# Mutating an antibody Fv against a MarR family regulator

The target was a bacterial MarR family transcriptional regulator: MSDQDMIVALHPDPAKQGTRVTKATYDSYRAALLQVIPAGADGVPFTALRELVLPHLPAGLSATTSPGWWTTTVKLDLEARGLIERVPGSKPQMVRRTAT

The starting Fv, with VH and VL each numbered sequentially: VH: EVQLVQSGAEVKKPGSSVKVSCKASGGSLNSLRSNWVRQAPGQGLEWMGGILPRAGEKNYAQKFQGRVTITADESTSTAYMELSSLRSEDTAVYFCARYFKLGGKPKIIWGQGTMVTVSS VL: QSVLTQPPSASGTPGLRVTISCSGSSSNIGSEVVNWYQHLPGTAPKLLIHSNNNRPSGVPDRFSGSKSGTSASLAISGLQSEDEADYYCAARDTSTDWIVFGGGTKLTVL

Structure prediction before any mutation:
């Protein structure tokens, strides 16, 4: 694969290295996550994201990739990029679009 | 607590360049994203571009593509914007607006603004 | 070219209520949070409303925000002469991941 086919998924901890992943798969999971993570104050449970993204993925992608790993990896990247956040103090973790 | 301090006002001739700095103080934090926004007299706020240093990503408004360069120096917590081939219509106040993660929450902070006057 | 559309001006009477509209698209207001800024001459823009309807500390409760679909609204009740300012809506656009602004609304208090 060429460098144009890859992207580095960031980690929210700046001391941690990012994970180099396939851009096409990253883009699909990113679009699905942004479809299901709301701009509303309450957010959605982090533990629900794996199942919530499935209907929004391209056909067959959930069978040829690991949705648990990809959902978590891309969710962390979106946090590191400042696009989503944990609802402050939430237990269990609730996730929402960032207030900017 | 975190403050952004921009470099001082500048008077420039047409055709020259200006480089404005935006330094964060009050903590050992680097921004997630740094934006540059300007306001010319009688005009609205105009986004010029921004940088996400951790991903090596930049984006410039099409109007400024080819004339603007945005950089960041994380060792000094400073973002920079350089605008070249200056024209009189580039006379404006230039603001940095930078996103920090403070206590785990992104927060945008604005610098005080830098007046750039372009006149012959 | 503002990506978000605001009326260029608005006016209101002291003590009464005024609203300022902001229209966008599904790629910005429809899917992202809306912020509002107050801009007074000689100062940096001041964050007035974040997350569609939340006031930062120090912002009077007579300022409120809302959004529905691809549109947002700023409301100012109990209008005061010092509210005379420019007001901007802003949101991230998912096609670029960067902020887009409204063209601004000049509010006059009569």
């Amino acid at each position: 694969m060429s460098d144009q086919d890859m992207i580095v998924a960031l980690h929210p901890d700046p001391a941690k290295q990012g994970t180099r992943v396939t851009k096409a798969t990253y883009d699909s999971y990113r679009a699905a996550l942004l479809q299901v993570i709301p701009a509303g104050a309450d957010g959605v449970p982090f533990t629900a994201l794996r199942e919530l993204v499935l209907p929004h993925l391209p056909a067959g992608l959930s069978a040829t990739t690991s949705p648990g790993w990809w959902t978590t990896t891309v969710k962390l990247d979106l946090e590191a990029r400042g696009l989503i956040e944990r609802v402050p103090g939430s237990k269990p973790q609730m996730v929402r679009r960032t207030a900017t | 607590e975190v403050q952004l301090v921009q470099s001082g006002a500048e008077v420039k001739k047409p055709g020259s360049s200006v480089k404005v700095s935006c330094k964060a103080s009050g903590g050992s934090l680097n921004s997630l994203r740094s934006n540059w926004v300007r306001q010319a007299p009688g005009q609205g706020l105009e986004w010029m571009g921004g940088i996400l240093p951790r991903a090596g990503e930049k984006n410039y408004a099409q109007k400024f593509q080819g004339r603007v360069t945005i950089t960041a120096d994380e060792s000094t917590s400073t973002a920079y914007m350089e605008l070249s081939s200056l024209r009189s219509e580039d006379t404006a106040v230039y603001f940095c607006a930078r996103y920090f993660k403070l206590g785990g929450k992104p927060k945008i902070i604005w610098g005080q603004g830098t007046m750039v006057t372009v006149s012959s | 070219q503002s990506v978000l559309t605001q009326p260029p001006s608005a006016s209101g009477t002291p003590g009464l209520r005024v609203t300022i509209s902001c229209s966008g698209s599904s790629s910005n207001i429809g899917s992202e949070v809306v912020n509002w800024y107050q801009h007074l001459p000689g100062t940096a823009p001041k964050l007035l409303i974040h997350s569609n309807n939340n006031r930062p500390s120090g912002v009077p409760d007579r300022f409120s925000g809302s959004k529905s679909g691809t549109s947002a609204s700023l409301a100012i009740s109990g209008l005061q002469s010092e509210d005379e300012a420019d007001y901007y809506c802003a949101a991230r656009d998912t096609s670029t991941d960067w902020i887009v602004f409204g063209g601004g609304t000049k509010l006059t208090v009569l």

Structures and outcomes were computed rather than measured, so each change in binding reflects how a prediction model rated that variant's interface.

1. The first variant had glutamate in place of VL Ser31, a CDR-L1 residue whose backbone hydrogen-bonded to target Arg97. It scored below the starting design, which remained the incumbent. Glutamate kept the backbone bond but formed no salt bridge with the arginine, and the contacts did not explain the drop.

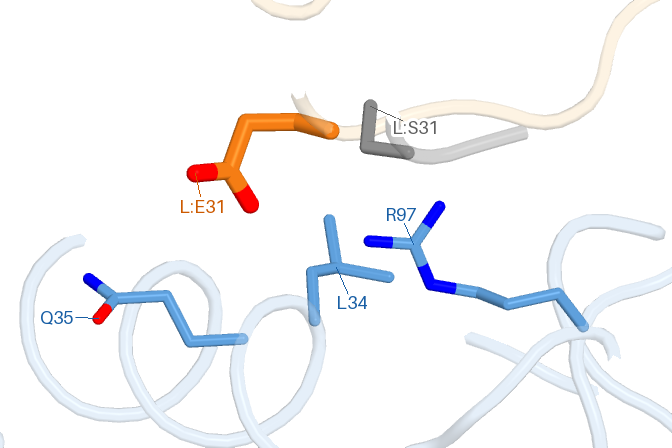
Glutamate in place of VL Ser31 near target Leu34, Gln35 and Arg97, with the old side chain gray, the new one orange and target residues blue. Here and below, any dashes link polar atoms that lie close in one sampled model; the text counts only contacts that most of the models share.

2. Serine went in place of VL Arg92 in CDR-L3, where the arginine had bonded to the backbone of target Gly82 and rested against target Leu83. Computed binding went down sharply. The variant could not be placed on the target with confidence, so its contacts were unknown. Serine was probably too short to reach this target loop.

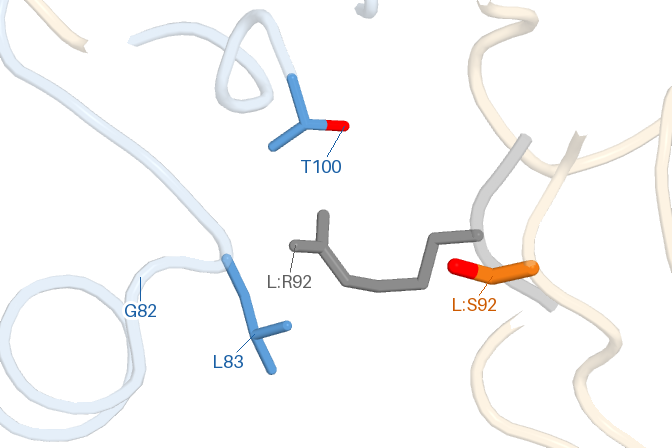
Serine in place of VL Arg92, overlaid on the earlier pose, with target Gly82, Leu83 and Thr100.

3. In CDR-H1, glutamine was put in place of VH Arg33, which had hydrogen-bonded to the backbone of target Arg81. The variant ranked far worse than the incumbent and gave no reliable binding mode. Glutamine can also donate hydrogen bonds, so the site may have depended on arginine's longer reach or its charge.

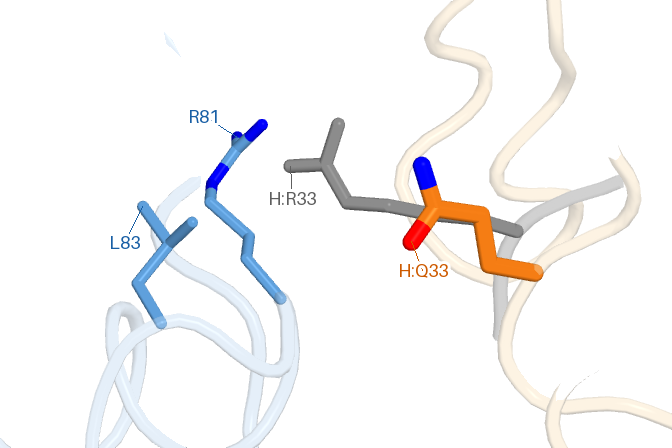
Glutamine in place of VH Arg33, overlaid on the earlier pose, with target Arg81 and Leu83.

4. VH Arg54 in CDR-H2 bonded to the backbone of target His11 and lay against target Pro14. With leucine in its place, the variant scored far below the incumbent, and its position on the target was uncertain. Leucine could in principle cover a proline, but its side chain cannot hydrogen-bond, which may have released this loop.

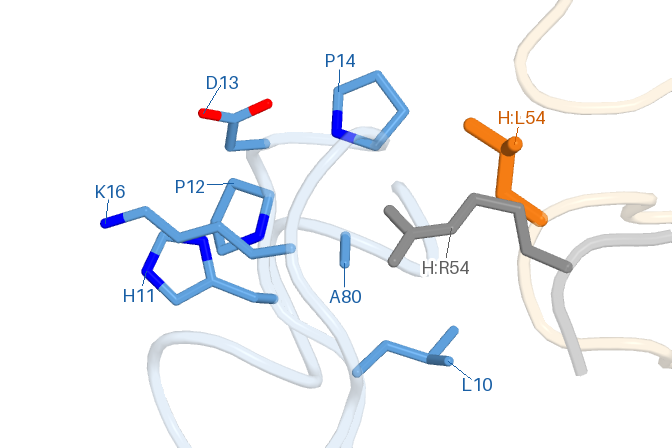
Leucine in place of VH Arg54, overlaid on the earlier pose, with the target loop around His11 and Pro14.

5. Lysine was tried in place of VL Asn54, a CDR-L2 residue with no consistent target contact. Computed binding went up, and this variant became the incumbent. The lysine only grazed target Ala41. Its length or charge may have helped at the rim of the interface, but so light a contact did not account for the gain.

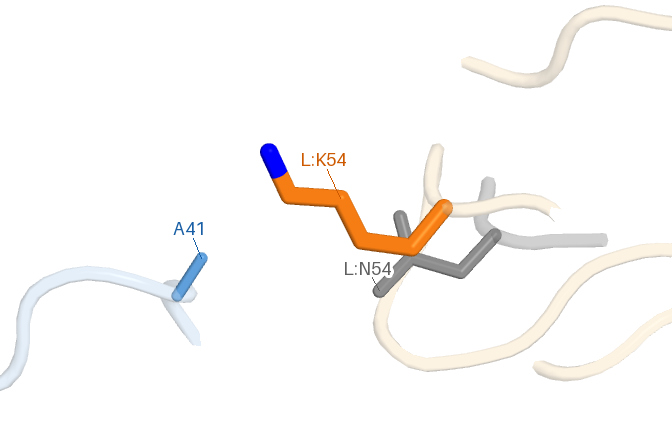
Lysine in place of VL Asn54, with target Ala41.

6. The next mutation put lysine in place of VH Tyr99, which had packed against target Thr100 from CDR-H3. It ranked worse and was dropped. Lysine still touched Thr100 and gained hydrogen bonds to the target backbone there and at Gly82. Among other changes, however, VH Arg33 lost its bond to target Arg81 and sat close to that residue's positive charge, while VH Pro106 left target Glu85. The disturbance nearby probably outweighed the new bonds.

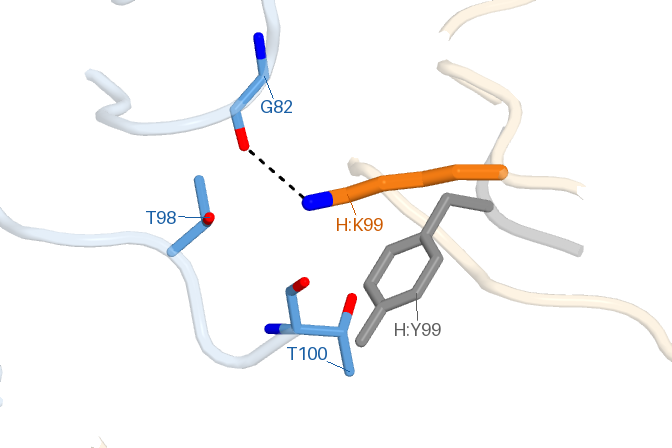
Lysine in place of VH Tyr99, with target Gly82, Thr98 and Thr100.

7. Two CDR-H2 mutations came together: tyrosine in place of VH Leu52 and glycine in place of VH Ala55. The leucine had leaned on target Arg81, and the alanine had brushed target Leu10 and Arg81. The pair scored far below the incumbent. The Fv shifted, with tyrosine lying against target Gly82 and Leu83 and glycine scarcely reaching Arg81. That arginine lost both its backbone bond from VH Arg33 and its salt bridge with VH Glu57, which paired with target Arg30 instead. The bulky ring may have displaced the Fv, although glycine could also have loosened the loop.

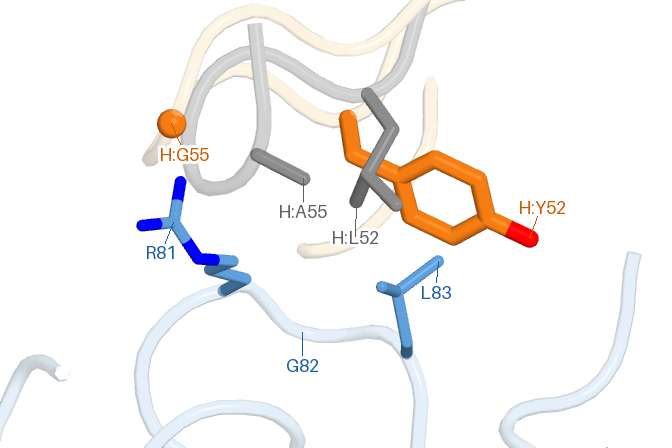
Tyrosine in place of VH Leu52 and glycine in place of VH Ala55, with the old binder overlaid on the new pose beside target Arg81, Gly82 and Leu83.

8. Glutamate in place of VL Ser31 was tried on the incumbent carrying VL Lys54, where the serine's backbone still bonded to target Arg97. Computed binding went down steeply. The bond survived, while VH Pro106 lost its packing against target Thr98, a small change that hardly explained so large a fall.

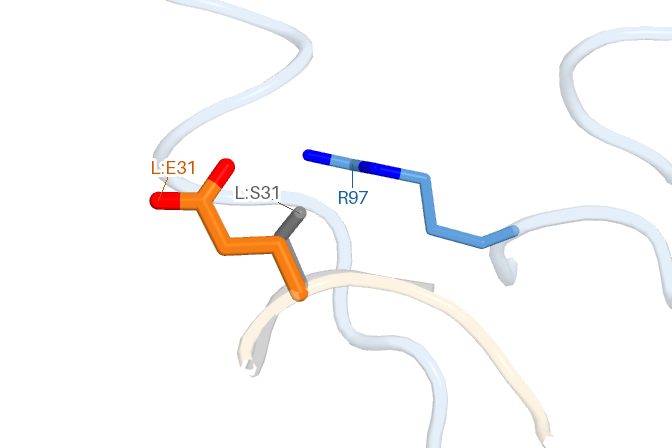
Glutamate in place of VL Ser31, with target Arg97.

9. Methionine went in place of VL Glu32, which had both lain along target Arg97 and formed a salt bridge with it. This variant ranked worse than the incumbent. Methionine settled against target Leu83 instead, and several contacts elsewhere rearranged, with VH Arg33 ending up near the like charge of target Arg81. Losing the charge pair with Arg97 was the likeliest cause.

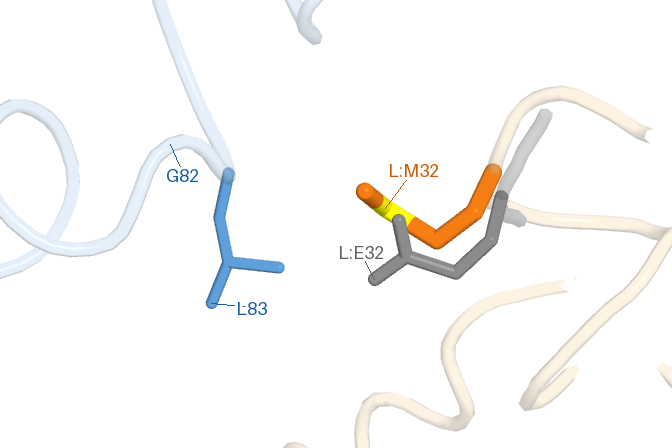
Methionine in place of VL Glu32, with the old binder overlaid on the new pose beside target Gly82 and Leu83.

10. In CDR-H3, isoleucine was put in place of VH Lys101, which had only glancing contact with target Glu79. The variant scored above the incumbent and replaced it. Isoleucine made no persistent target contact, but VL Ser51 and Lys54 now packed against target Ala41, while VH Tyr99 left target Thr100 and VH Pro106 left target Thr98. The benefit was probably indirect, perhaps from a change in the loop that let CDR-L2 sit closer.

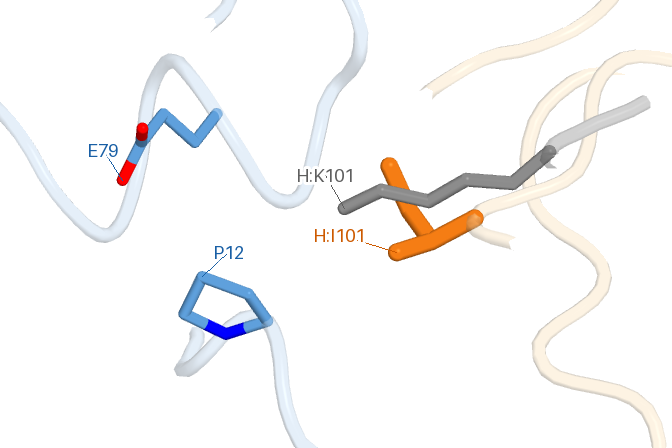
Isoleucine in place of VH Lys101, with target Pro12 and Glu79.

11. Glycine was tried in place of VL Arg92, which in this incumbent bonded to the backbone of target Thr100. The variant ranked far worse, and no dependable pose emerged. As with serine, the likely problem was the loss of a long side chain able to donate hydrogen bonds to the target backbone, even though its partner had changed.

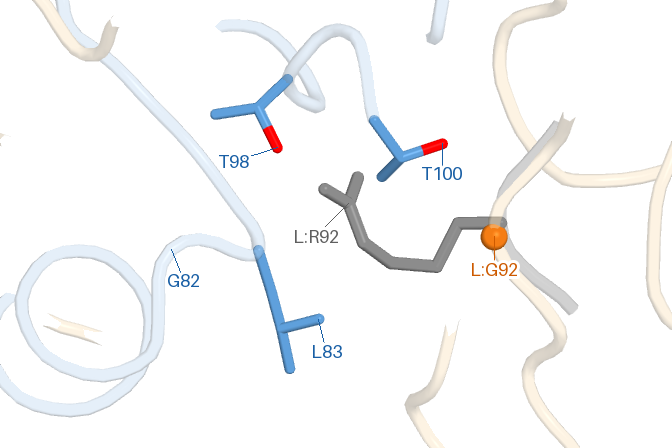
Glycine in place of VL Arg92, with target Gly82, Leu83, Thr98 and Thr100.

12. With VH Ile101 now present, glutamate again went in place of VL Ser31, whose backbone remained bonded to target Arg97. It scored far below the incumbent. The bond was once more intact, leaving no explanation in the contacts. Across the three backgrounds, glutamate may have been too large, or its charge unwelcome beside VL Glu32.

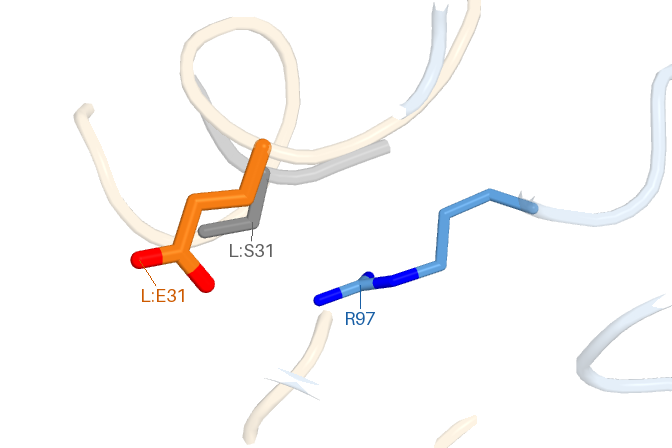
Glutamate in place of VL Ser31, shown beside target Arg97.

13. Histidine was put in place of VH Leu52, which still rested on target Arg81. Computed binding went down by a wide margin, and the pose was too uncertain to read contacts from. Taken with the tyrosine variant, this suggested that an aliphatic side chain fitted against the arginine better than a rigid, more polar ring.

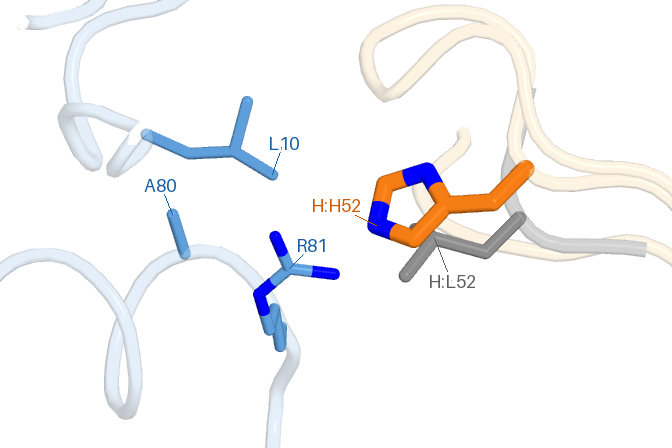
Histidine in place of VH Leu52, with target Leu10, Ala80 and Arg81.

14. This variant combined isoleucine in place of VH Leu32 with glycine in place of VL Val33. The leucine had skimmed target Glu79, Ala80 and Gly82, and the valine had packed against target Ala39 and Ala99. It ranked better, and both mutations passed into the incumbent. Isoleucine pressed against target Arg81, while glycine kept only a faint contact with target Ala39. VL His50 gained packing on target Ala99 and VL Arg92 bonded to the backbone of target Leu83, though VL Asn52 lost its bond to the backbone of target Ala39. Closer packing at Arg81 or the room left by valine could have helped, but neither mutation was tested alone.

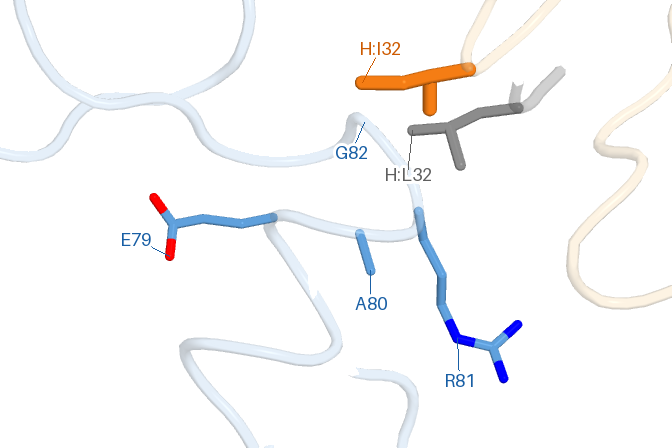
Isoleucine in place of VH Leu32, with target Glu79, Ala80, Arg81 and Gly82.

15. Isoleucine in place of VH Asn30 was paired with methionine in place of VL Glu32. The asparagine had no stable target contact, whereas the glutamate held its salt bridge with target Arg97. The variant scored far below the incumbent. Isoleucine reached target Pro14 and methionine lay against Arg97, but the salt bridge was gone, as was the bond from VL Arg92 to target Leu83. The earlier methionine variant pointed to the lost charge pair as part of the cause, though the isoleucine may have contributed.

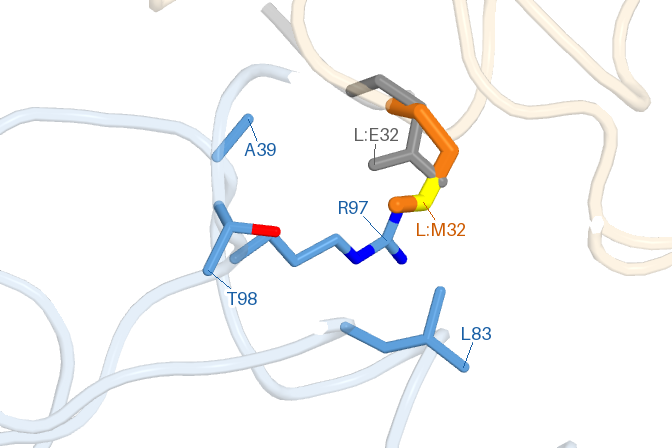
Methionine in place of VL Glu32, with target Ala39, Leu83, Arg97 and Thr98.

The best design was variant 14, carrying VH Ile32 and Ile101 with VL Gly33 and Lys54. It ranked far better than the start, and its interface was predicted with confidence.

Its sequence was: VH: EVQLVQSGAEVKKPGSSVKVSCKASGGSLNSIRSNWVRQAPGQGLEWMGGILPRAGEKNYAQKFQGRVTITADESTSTAYMELSSLRSEDTAVYFCARYFILGGKPKIIWGQGTMVTVSS VL: QSVLTQPPSASGTPGLRVTISCSGSSSNIGSEGVNWYQHLPGTAPKLLIHSNNKRPSGVPDRFSGSKSGTSASLAISGLQSEDEADYYCAARDTSTDWIVFGGGTKLTVL

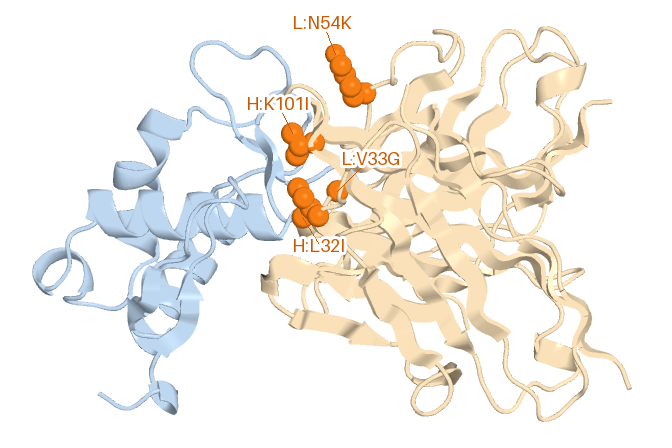
The whole final complex, with the target pale blue, the binder pale orange and side chains that differ from the start as orange spheres.

Against this target, the predictions favored long hydrogen-bond donors reaching the backbone. VH Arg33, VH Arg54 and VL Arg92 served this role at target Arg81, His11 and Leu83 respectively, and every replacement tried sharply lowered computed binding. The target's own arginines were met by acidic side chains: Arg97 by VL Glu32, Arg81 by VH Glu57 and Arg30 by VL Asp97, although only the first pairing was probed by mutation. Aliphatic packing around target Arg81 also appeared favorable, supplied by VH Leu52 and by VH Ile32, which was tested only together with VL Gly33.

The predicted gains came mostly from positions with little prior contact, including lysine at VL position 54 and isoleucine at VH position 101. The predictions preferred tyrosine to lysine at VH position 99 and serine to glutamate at VL position 31. They argued against rings at VH position 52, against shortening the backbone-binding arginines, and against trading the salt bridge with target Arg97 for hydrophobic contact.